# Designing a minibinder for a bacterial WxL domain-containing protein

Target sequence: MALTSAVYGASSASDPVAVTLTVDDYISLSNPGDVALANIAGTGGSAENSATWTVATNNDAGYKLEVSASGTPAMTKGGDSFADLVDGGTPIPWSVASADSAFGFSAEGTATSSSLWGTPSTGSGKYRGFSGGTAIEVANDSNETSGEDTTIYFKAEVGASHLQASGSYAANLTVTATTL

Starting binder: MSEKLKILITILETLAEILDILRALIKKANGETKEILKEIYQIIAKIYKKVFKMVKEQKQKEKEEAA

Predicted complex (target, then binder):
């Protein structure tokens, strides 16, 4: 008859288990609606107006905000147009020669470089011209946000010696927020 | 332009420069330093938003008074 013994003492056994999940990225962009510039007199002048976009994202690498136009030049009426502001690839102070007309934009906001774009709200904005469907970055952040505002300023000018065809001009633009 | 508006504009421009610096620092930072910088950024961003609104409102008020 075999003697069976059980040894009882403090003992433990463990089984590691991994529990995993994924949270998908989201990004949202507000829709502030269309922007209308004030009329420009037939003898020349300028007009500027703006709208504000709000971006929210849970992506902790952040986002970029870009703007593009549907065509070149951006501001048109049939065969007539405003030239896209000539800038050389970086924002410049607004200046339109008396013989010219131009359309361009500036930007301002929490994630907008003030060294590049200046401060349009204070009269010290720097501007770029559109490059058709080539997107131009106006904001960049490296953090998630529950809401971060960027204001884009649109400006047109007819120089005093420039004959601009009368009528209603429009630019069809796209503002795009993209996670990084 | 009023003295109030001049002060608000100066504050706004200063805050914008600080935000430019903070965004650059955050991109280069790691770990705890990055998290501290993000916290500072959020505080400055809230103040910037308020001052931006104040500048916009004050400019509109002065434009209407000049009309």
């Amino acid at each position: 008859m075999a003697l069976t013994s059980a040894v009882y003492g403090a003992s433990s056994a463990s089984d590691p288990v991994a529990v995993t999940l994924t949270v998908d990225d989201y990004i949202s962009l507000s829709n502030p609606g269309d922007v209308a510039l004030a009329n420009i007199a037939g003898t020349g002048g300028s007009a500027e107006n703006s709208a504000t976009w709000t971006v929210a994202t849970n992506n902790d690498a952040g986002y970029k905000l870009e703007v593009s136009a549907s065509g070149t030049p951006a501001m048109t009426k049939g065969g007539d147009s405003f030239a896209d502001l000539v800038d050389g690839g970086t924002p410049i102070p607004w200046s339109v020669a008396s013989a010219d007309s131009a359309f361009g934009f500036s930007a301002e906001g929490t994630a907008t470089s003030s060294s590049l774009w200046g401060t349009p709200s204070t009269g010290s904005g720097k501007y770029r011209g559109f490059s058709g469907g080539t997107a131009i970055e106006v904001a960049n952040d490296s953090n998630e946000t529950s809401g971060e505002d960027t204001t884009i300023y649109f400006k047109a000018e007819v120089g005093a010696s420039h004959l601009q065809a009368s009528g209603s001009y429009a630019a069809n633009l796209t503002v795009t927020a993209t996670t990084l | 332009m009023s003295e109030k508006l001049k002060i608000l504009i100066t504050i706004l421009e200063t805050l914008a420069e600080i935000l430019d610096i903070l965004r650059a620092l955050i991109k280069k930072a790691n770990g705890e330093t990055k998290e501290i910088l993000k916290e500072i950024y959020q505080i400055i961003a809230k103040i910037y938003k308020k001052v931006f609104k104040m500048v916009k409102e004050q400019k509109q008020k002065e434009k209407e008074e000049a009309a």

All structures and binding outcomes here are computed predictions, and none comes from an experiment.

## The target's Thr122 patch and its surroundings

Problem: What do Glu13Tyr and Lys59His do to the starting binder?

Solution: They are expected to hurt badly, so the parent, the best design so far, stays. The binder's Glu13, on helix 1, hydrogen-bonds to the target's Thr119 and Thr122, while Lys59, on helix 2, bonds to the backbone of target Ser121. A bulky tyrosine and a shorter histidine may be unable to reproduce these bonds, but the variant cannot be placed reliably on the target.

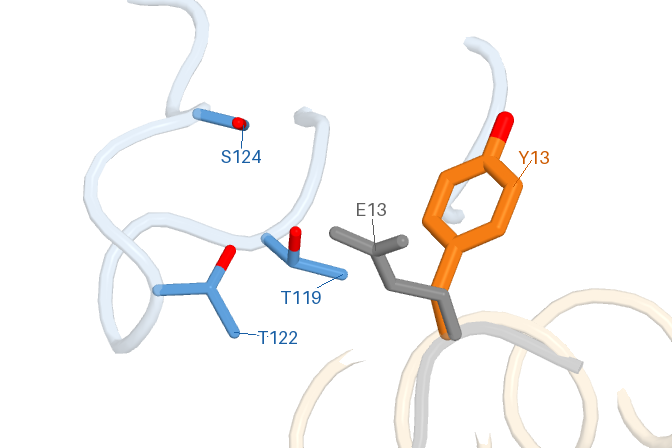
Glu13Tyr near target Thr119, Thr122 and Ser124, with the old side chain gray, the new one orange and target residues blue. Dashes in these pictures mark polar contacts in a single prediction; only those that persist from model to model count as bonds in the text.

Problem: How does the binder respond to Ile9Ser with Glu13Asp?

Solution: This pair is expected to hurt and is set aside. On helix 1, Ser9 still rests against target Thr122, though with less surface to offer than isoleucine. Asp13 keeps the hydrogen bond to target Thr119 but loses the one to Thr122, perhaps because it is a carbon shorter than glutamate. Either mutation could be responsible.

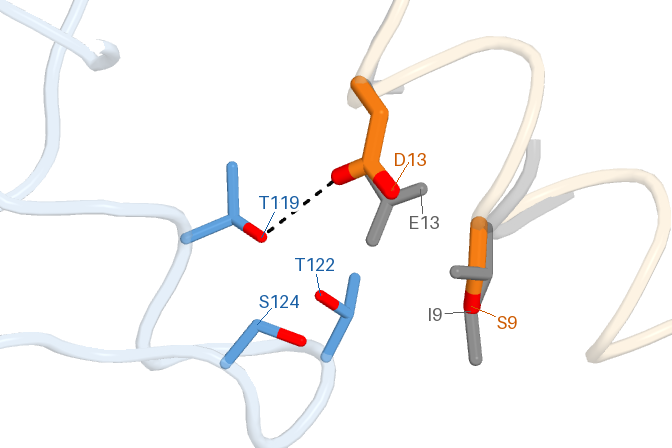
Glu13Asp and Ile9Ser beside target Thr119, Thr122 and Ser124.

Problem: What follows from Ala45Pro and Tyr48Ile on helix 2?

Solution: We expect them to hurt severely, and the parent is kept. Ala45 grazes target Thr110, and Tyr48 lies against Gly109 and Thr110 in the same target loop. The variant has no dependable placement. Proline may disrupt the helix, and branched isoleucine may cover the loop less well than a flat ring.

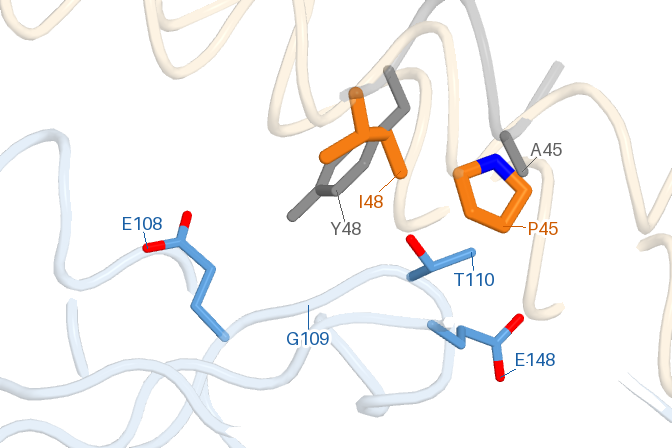
Tyr48Ile and Ala45Pro, laid onto the parent's pose, near target Gly109 and Thr110.

Problem: What is the effect of Glu13Lys, Arg23Leu and Lys49Pro together?

Solution: The combination is expected to hurt greatly and is dropped. Its position on the target is uncertain, leaving several possible causes. Lys13 reverses the charge facing target Thr119 and Thr122. Leu23, on helix 1, cannot make arginine's hydrogen bonds to the backbone of target Thr110 and Thr112. Lys49 only brushes target Gly147 and Asp149, but proline there may distort helix 2.

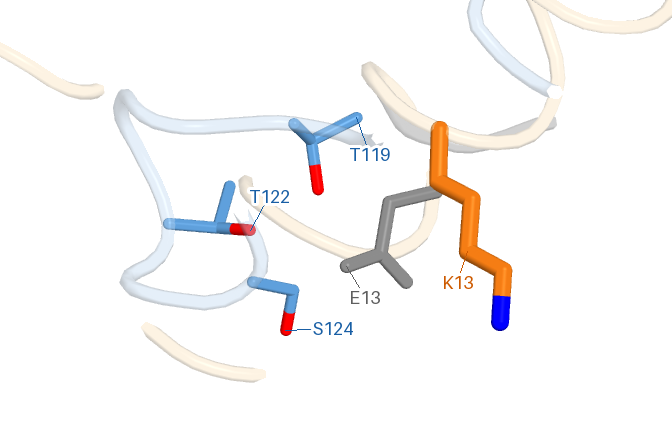
Glu13Lys, laid onto the parent's pose, near target Thr119 and Thr122.

## Helix 2 and the target's strands

Problem: How does a variant with Glu39Lys and Tyr41Phe compare?

Solution: It is expected to help and becomes the parent. Position 39 has no lasting contact with the target in either form. Phe41 keeps tyrosine's contact with target Thr110 but gives up its interactions with Asp141 and Glu148, including the hydrogen bonds. Elsewhere, the binder's Glu13 settles against target Thr122. These contacts do not readily explain the gain, and neither mutation can take sole credit.

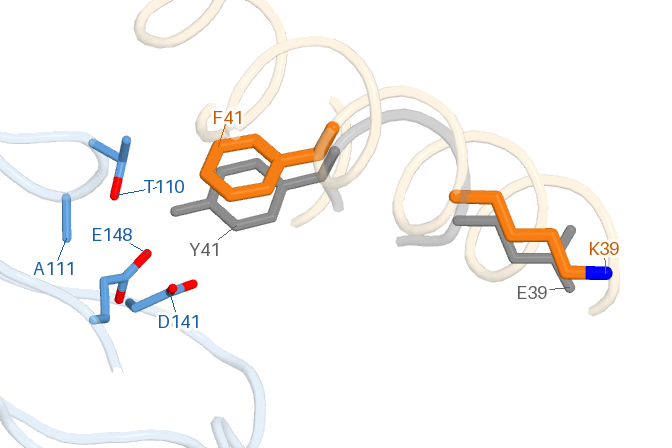
Tyr41Phe and Glu39Lys, with target Thr110, Asp141 and Glu148.

Problem: What does Phe52Trp do further along helix 2?

Solution: It is expected to make little difference, so Phe52 stays. Phenylalanine sits against the target's Glu108 and Ser121, whereas tryptophan hydrogen-bonds to Glu108 and leans on Thr151. The binder's Glu13 also loses its packing against target Thr122. The gains and losses appear to cancel.

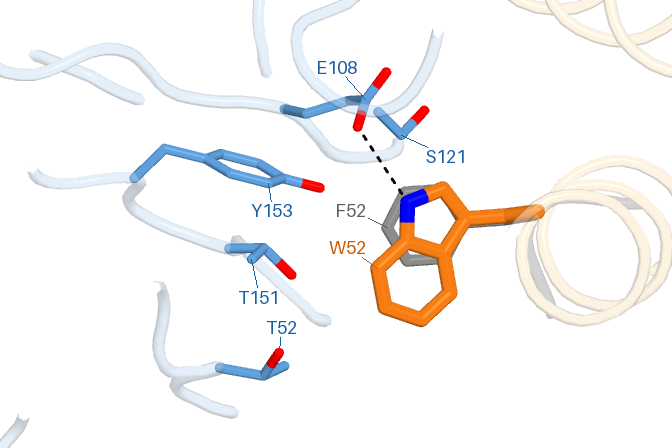
Phe52Trp among target Glu108, Ser121, Thr151 and Tyr153.

## The middle of helix 1

Problem: How do Ala16Asp and Asp20Phe affect the design?

Solution: They are expected to hurt a great deal and are not kept. Ala16 lightly touches target Ser114 and Thr119. Asp20 nestles against target Ser113 and Ser114, hydrogen-bonding to the Ser114 side chain and the backbone of Ser114 and Ser115. A carboxylate suits this start of a short target helix, where backbone NH groups tend to be exposed. No reliable complex emerges for the variant: phenylalanine cannot replace those bonds, and Asp16 may crowd the site.

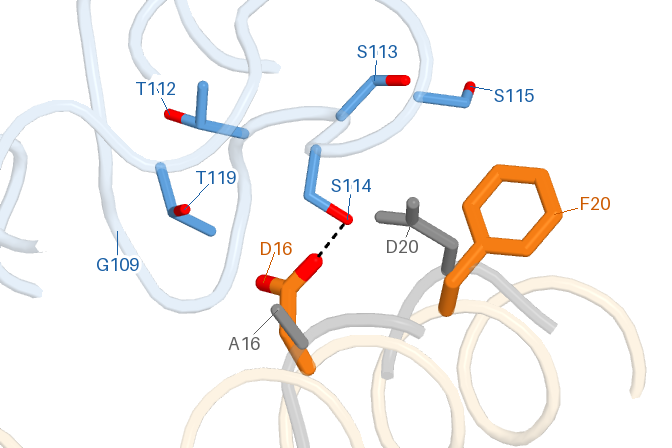
Asp20Phe and Ala16Asp near target Ser113, Ser114, Ser115 and Thr119.

Problem: What happens with Arg23Met alone?

Solution: Expect this mutation to hurt, leaving the parent unchanged. Arg23 bonds to the backbone of target Thr110 and Thr112 and lies against Ala111, while methionine merely grazes target Asn140. The binder's Ala16 gains a backbone hydrogen bond to target Ser114, but Lys38 loses its bond to target Asn143. The loop probably needs arginine's hydrogen-bond donors, since a long side chain alone falls short.

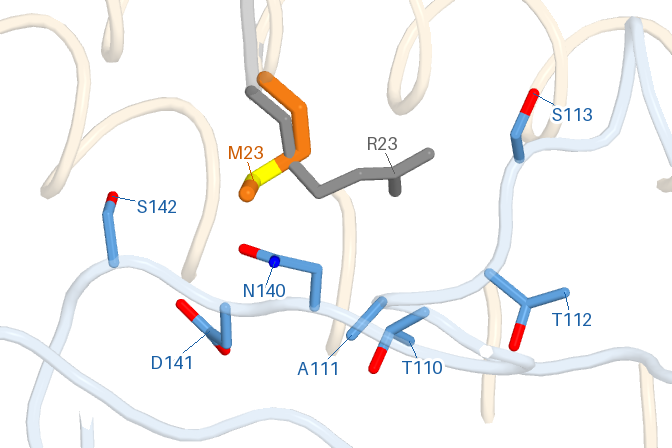
Arg23Met beside target Thr110, Ala111, Thr112 and Asn140.

Problem: And what about Leu19Arg?

Solution: This single change is expected to hurt sharply, so it is discarded. Leu19 rests on target Thr110, whereas the arginine variant finds no convincing position on the target. A long, charged side chain may be hard to accommodate so close to the loop.

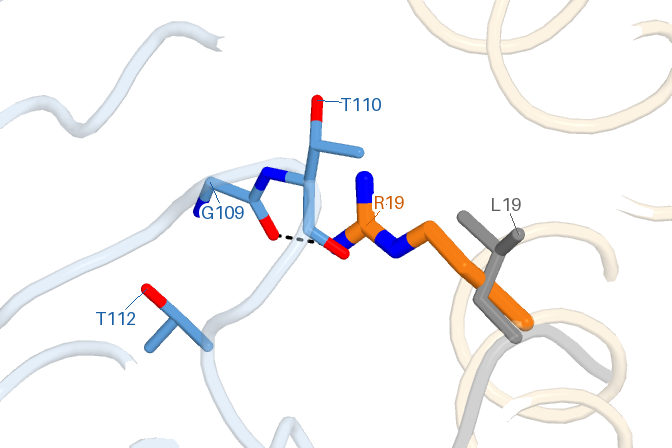
Leu19Arg near target Gly109, Thr110 and Thr112.

## Around the target's Thr110

Problem: What does Phe41Arg do on helix 2?

Solution: Arginine is expected to help here, and the variant becomes the parent. Where phenylalanine only lies against target Thr110, Arg41 hydrogen-bonds to its backbone and forms salt bridges with the target's Asp141 and Glu148. Matching this acidic patch with a positive charge likely outweighs the loss of the bond from binder Lys38 to target Asn143.

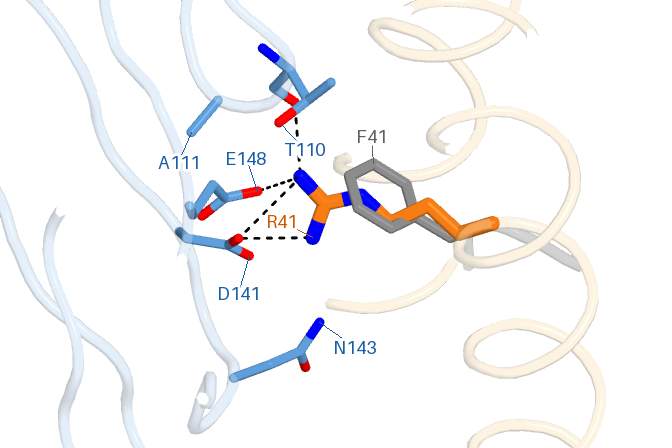
Phe41Arg with target Thr110, Asp141 and Glu148.

Problem: How do Ile9Met, Leu19Asn and Glu35Lys fare together?

Solution: They are expected to help, and all are carried into the new parent. Met9 touches target Thr122 as isoleucine did, and position 35, on helix 2, stays clear of the target. Asn19 keeps leucine's contact with target Thr110 and adds a hydrogen bond to its backbone.

Neighboring contacts shift too. The binder's Ala16 gains a backbone bond to target Ser114, and Arg23 trades the backbone of target Thr112 for those of Ala111 and Asn140. Binder Glu13 loses its bond to target Thr119, and Ala45 its packing against target Thr110. Asn19 is a plausible contributor, but its effect is not isolated.

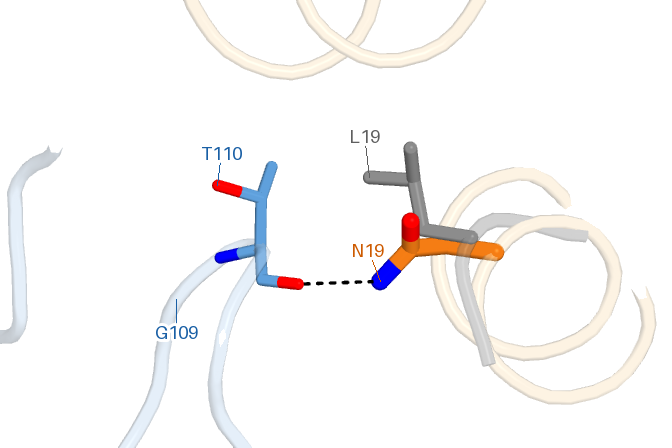
Leu19Asn beside target Gly109 and Thr110.

Problem: What comes of Asn19Met, Tyr48His and Lys56Met?

Solution: These mutations are expected to hurt heavily, and the parent stands. Met19 still touches target Thr110 but cannot bond to its backbone. His48 loses tyrosine's hold on target Gly109 and Thr110, while Met56, on helix 2, only skims target Ser121, which lysine did not steadily reach.

The recent bonds from binder Ala16 and Arg23 disappear, although Leu12 now meets target Thr122 and Glu13 regains its bond to target Thr119. A looser grip on the Thr110 loop probably explains the result.

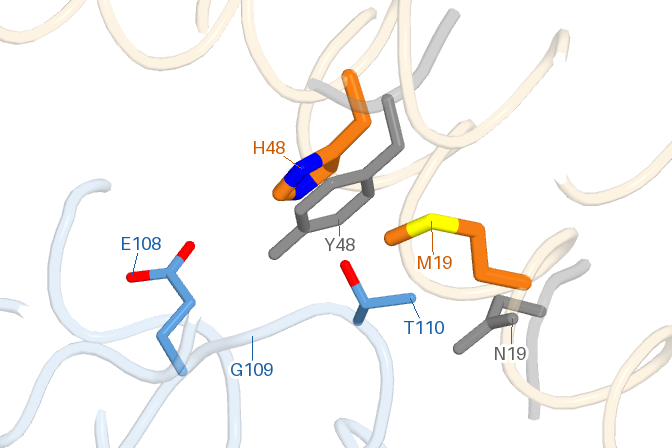
Tyr48His and Asn19Met near target Glu108, Gly109 and Thr110.

## The target's Thr122 patch and acidic strands

Problem: How does helix 1 respond to Leu12Tyr, Glu13Pro and Asp20Pro?

Solution: The set is expected to hurt drastically and is left behind. In the parent, Leu12 skirts target Glu108, Ser121 and Thr122, Glu13 bonds to Thr122, and Asp20 bonds to Ser114 and Ser115. The variant yields no trustworthy arrangement. The prolines remove those bonding groups and may break the helix, so little can be learned about Tyr12.

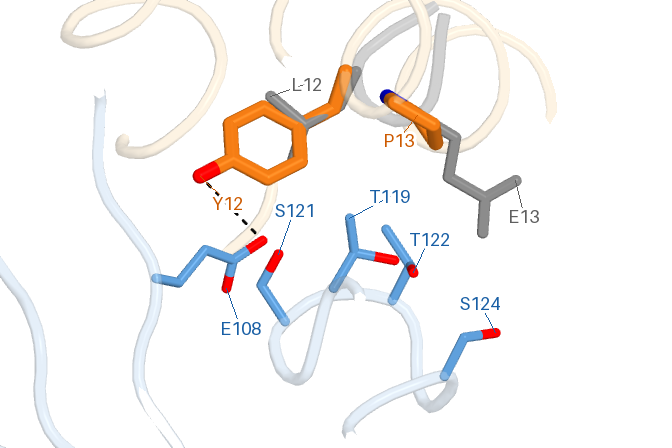
Leu12Tyr and Glu13Pro near target Glu108, Thr119, Ser121 and Thr122.

Problem: What does Arg41Phe do in the current parent?

Solution: The reversal is expected to hurt, so Arg41 remains. Phe41 rests on target Thr110 without arginine's backbone bond or its salt bridges to Asp141 and Glu148. Binder Asn19 also loses its hold on target Thr110, and Arg23 switches from the backbone of target Ala111 to that of Thr112. Arginine is thus preferred to phenylalanine in both backgrounds, probably for its charge and hydrogen bonding.

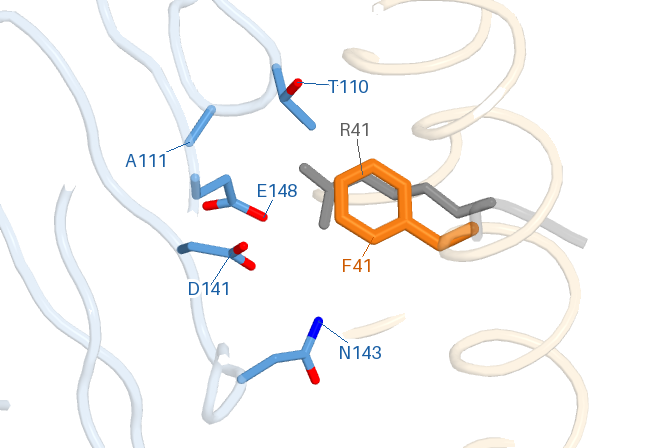
Arg41Phe with target Thr110, Asp141 and Glu148.

Problem: What is the result of Met9Ser with Glu13Leu?

Solution: We expect the pair to hurt, and the parent is retained. Ser9 preserves contact with target Thr122. Leu13 only brushes target Thr119, giving up glutamate's close fit against Thr119 and Thr122 and its hydrogen bond to the latter. That loss is a likely cause, though the smaller Ser9 may contribute.

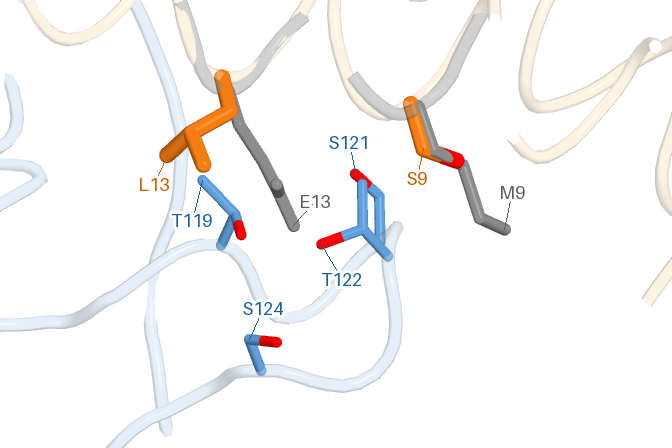
Glu13Leu and Met9Ser near target Thr119 and Thr122.

## The whole interface

The best design carries Ile9Met, Leu19Asn, Glu35Lys, Glu39Lys and Tyr41Arg. It is predicted to bind far better than the starting binder, with a confidently modelled interface.

Final binder: MSEKLKILMTILETLAEINDILRALIKKANGETKKILKKIRQIIAKIYKKVFKMVKEQKQKEKEEAA

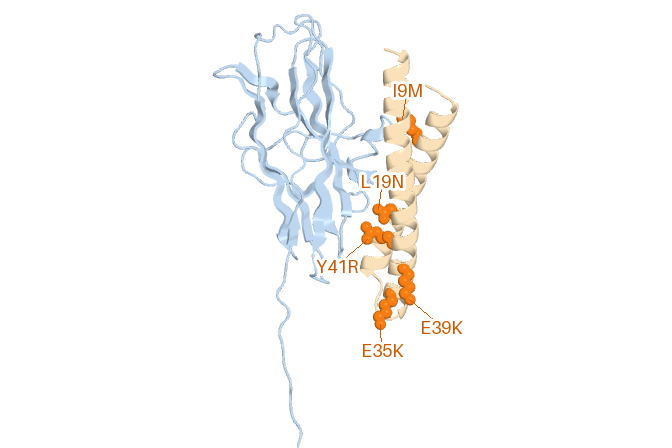
The final complex, with the target pale blue, the binder pale orange and side chains that differ from the start as orange spheres.

The predictions favor a binder that meets this target's polar loops and backbone with hydrogen bonds. The clearest evidence supports arginine at binder position 41, facing target Asp141 and Glu148, and at position 23, bonding to the target backbone around Ala111.

With less certainty, because these positions changed alongside others, they favor Asp20 at target Ser114 and Ser115, Glu13 and a hydrophobic residue 9 at target Thr122, and a compact, polar Asn19 at target Thr110. On helix 2, they support keeping Tyr48 over target Gly109 and Thr110, and Lys59 by the backbone of target Ser121. Position 52 accepts either phenylalanine or tryptophan near target Glu108.

The predictions argue against arginine at position 19, prolines within the helices, and nonpolar replacements for the binder's Glu13, Asp20, Arg23 or Arg41.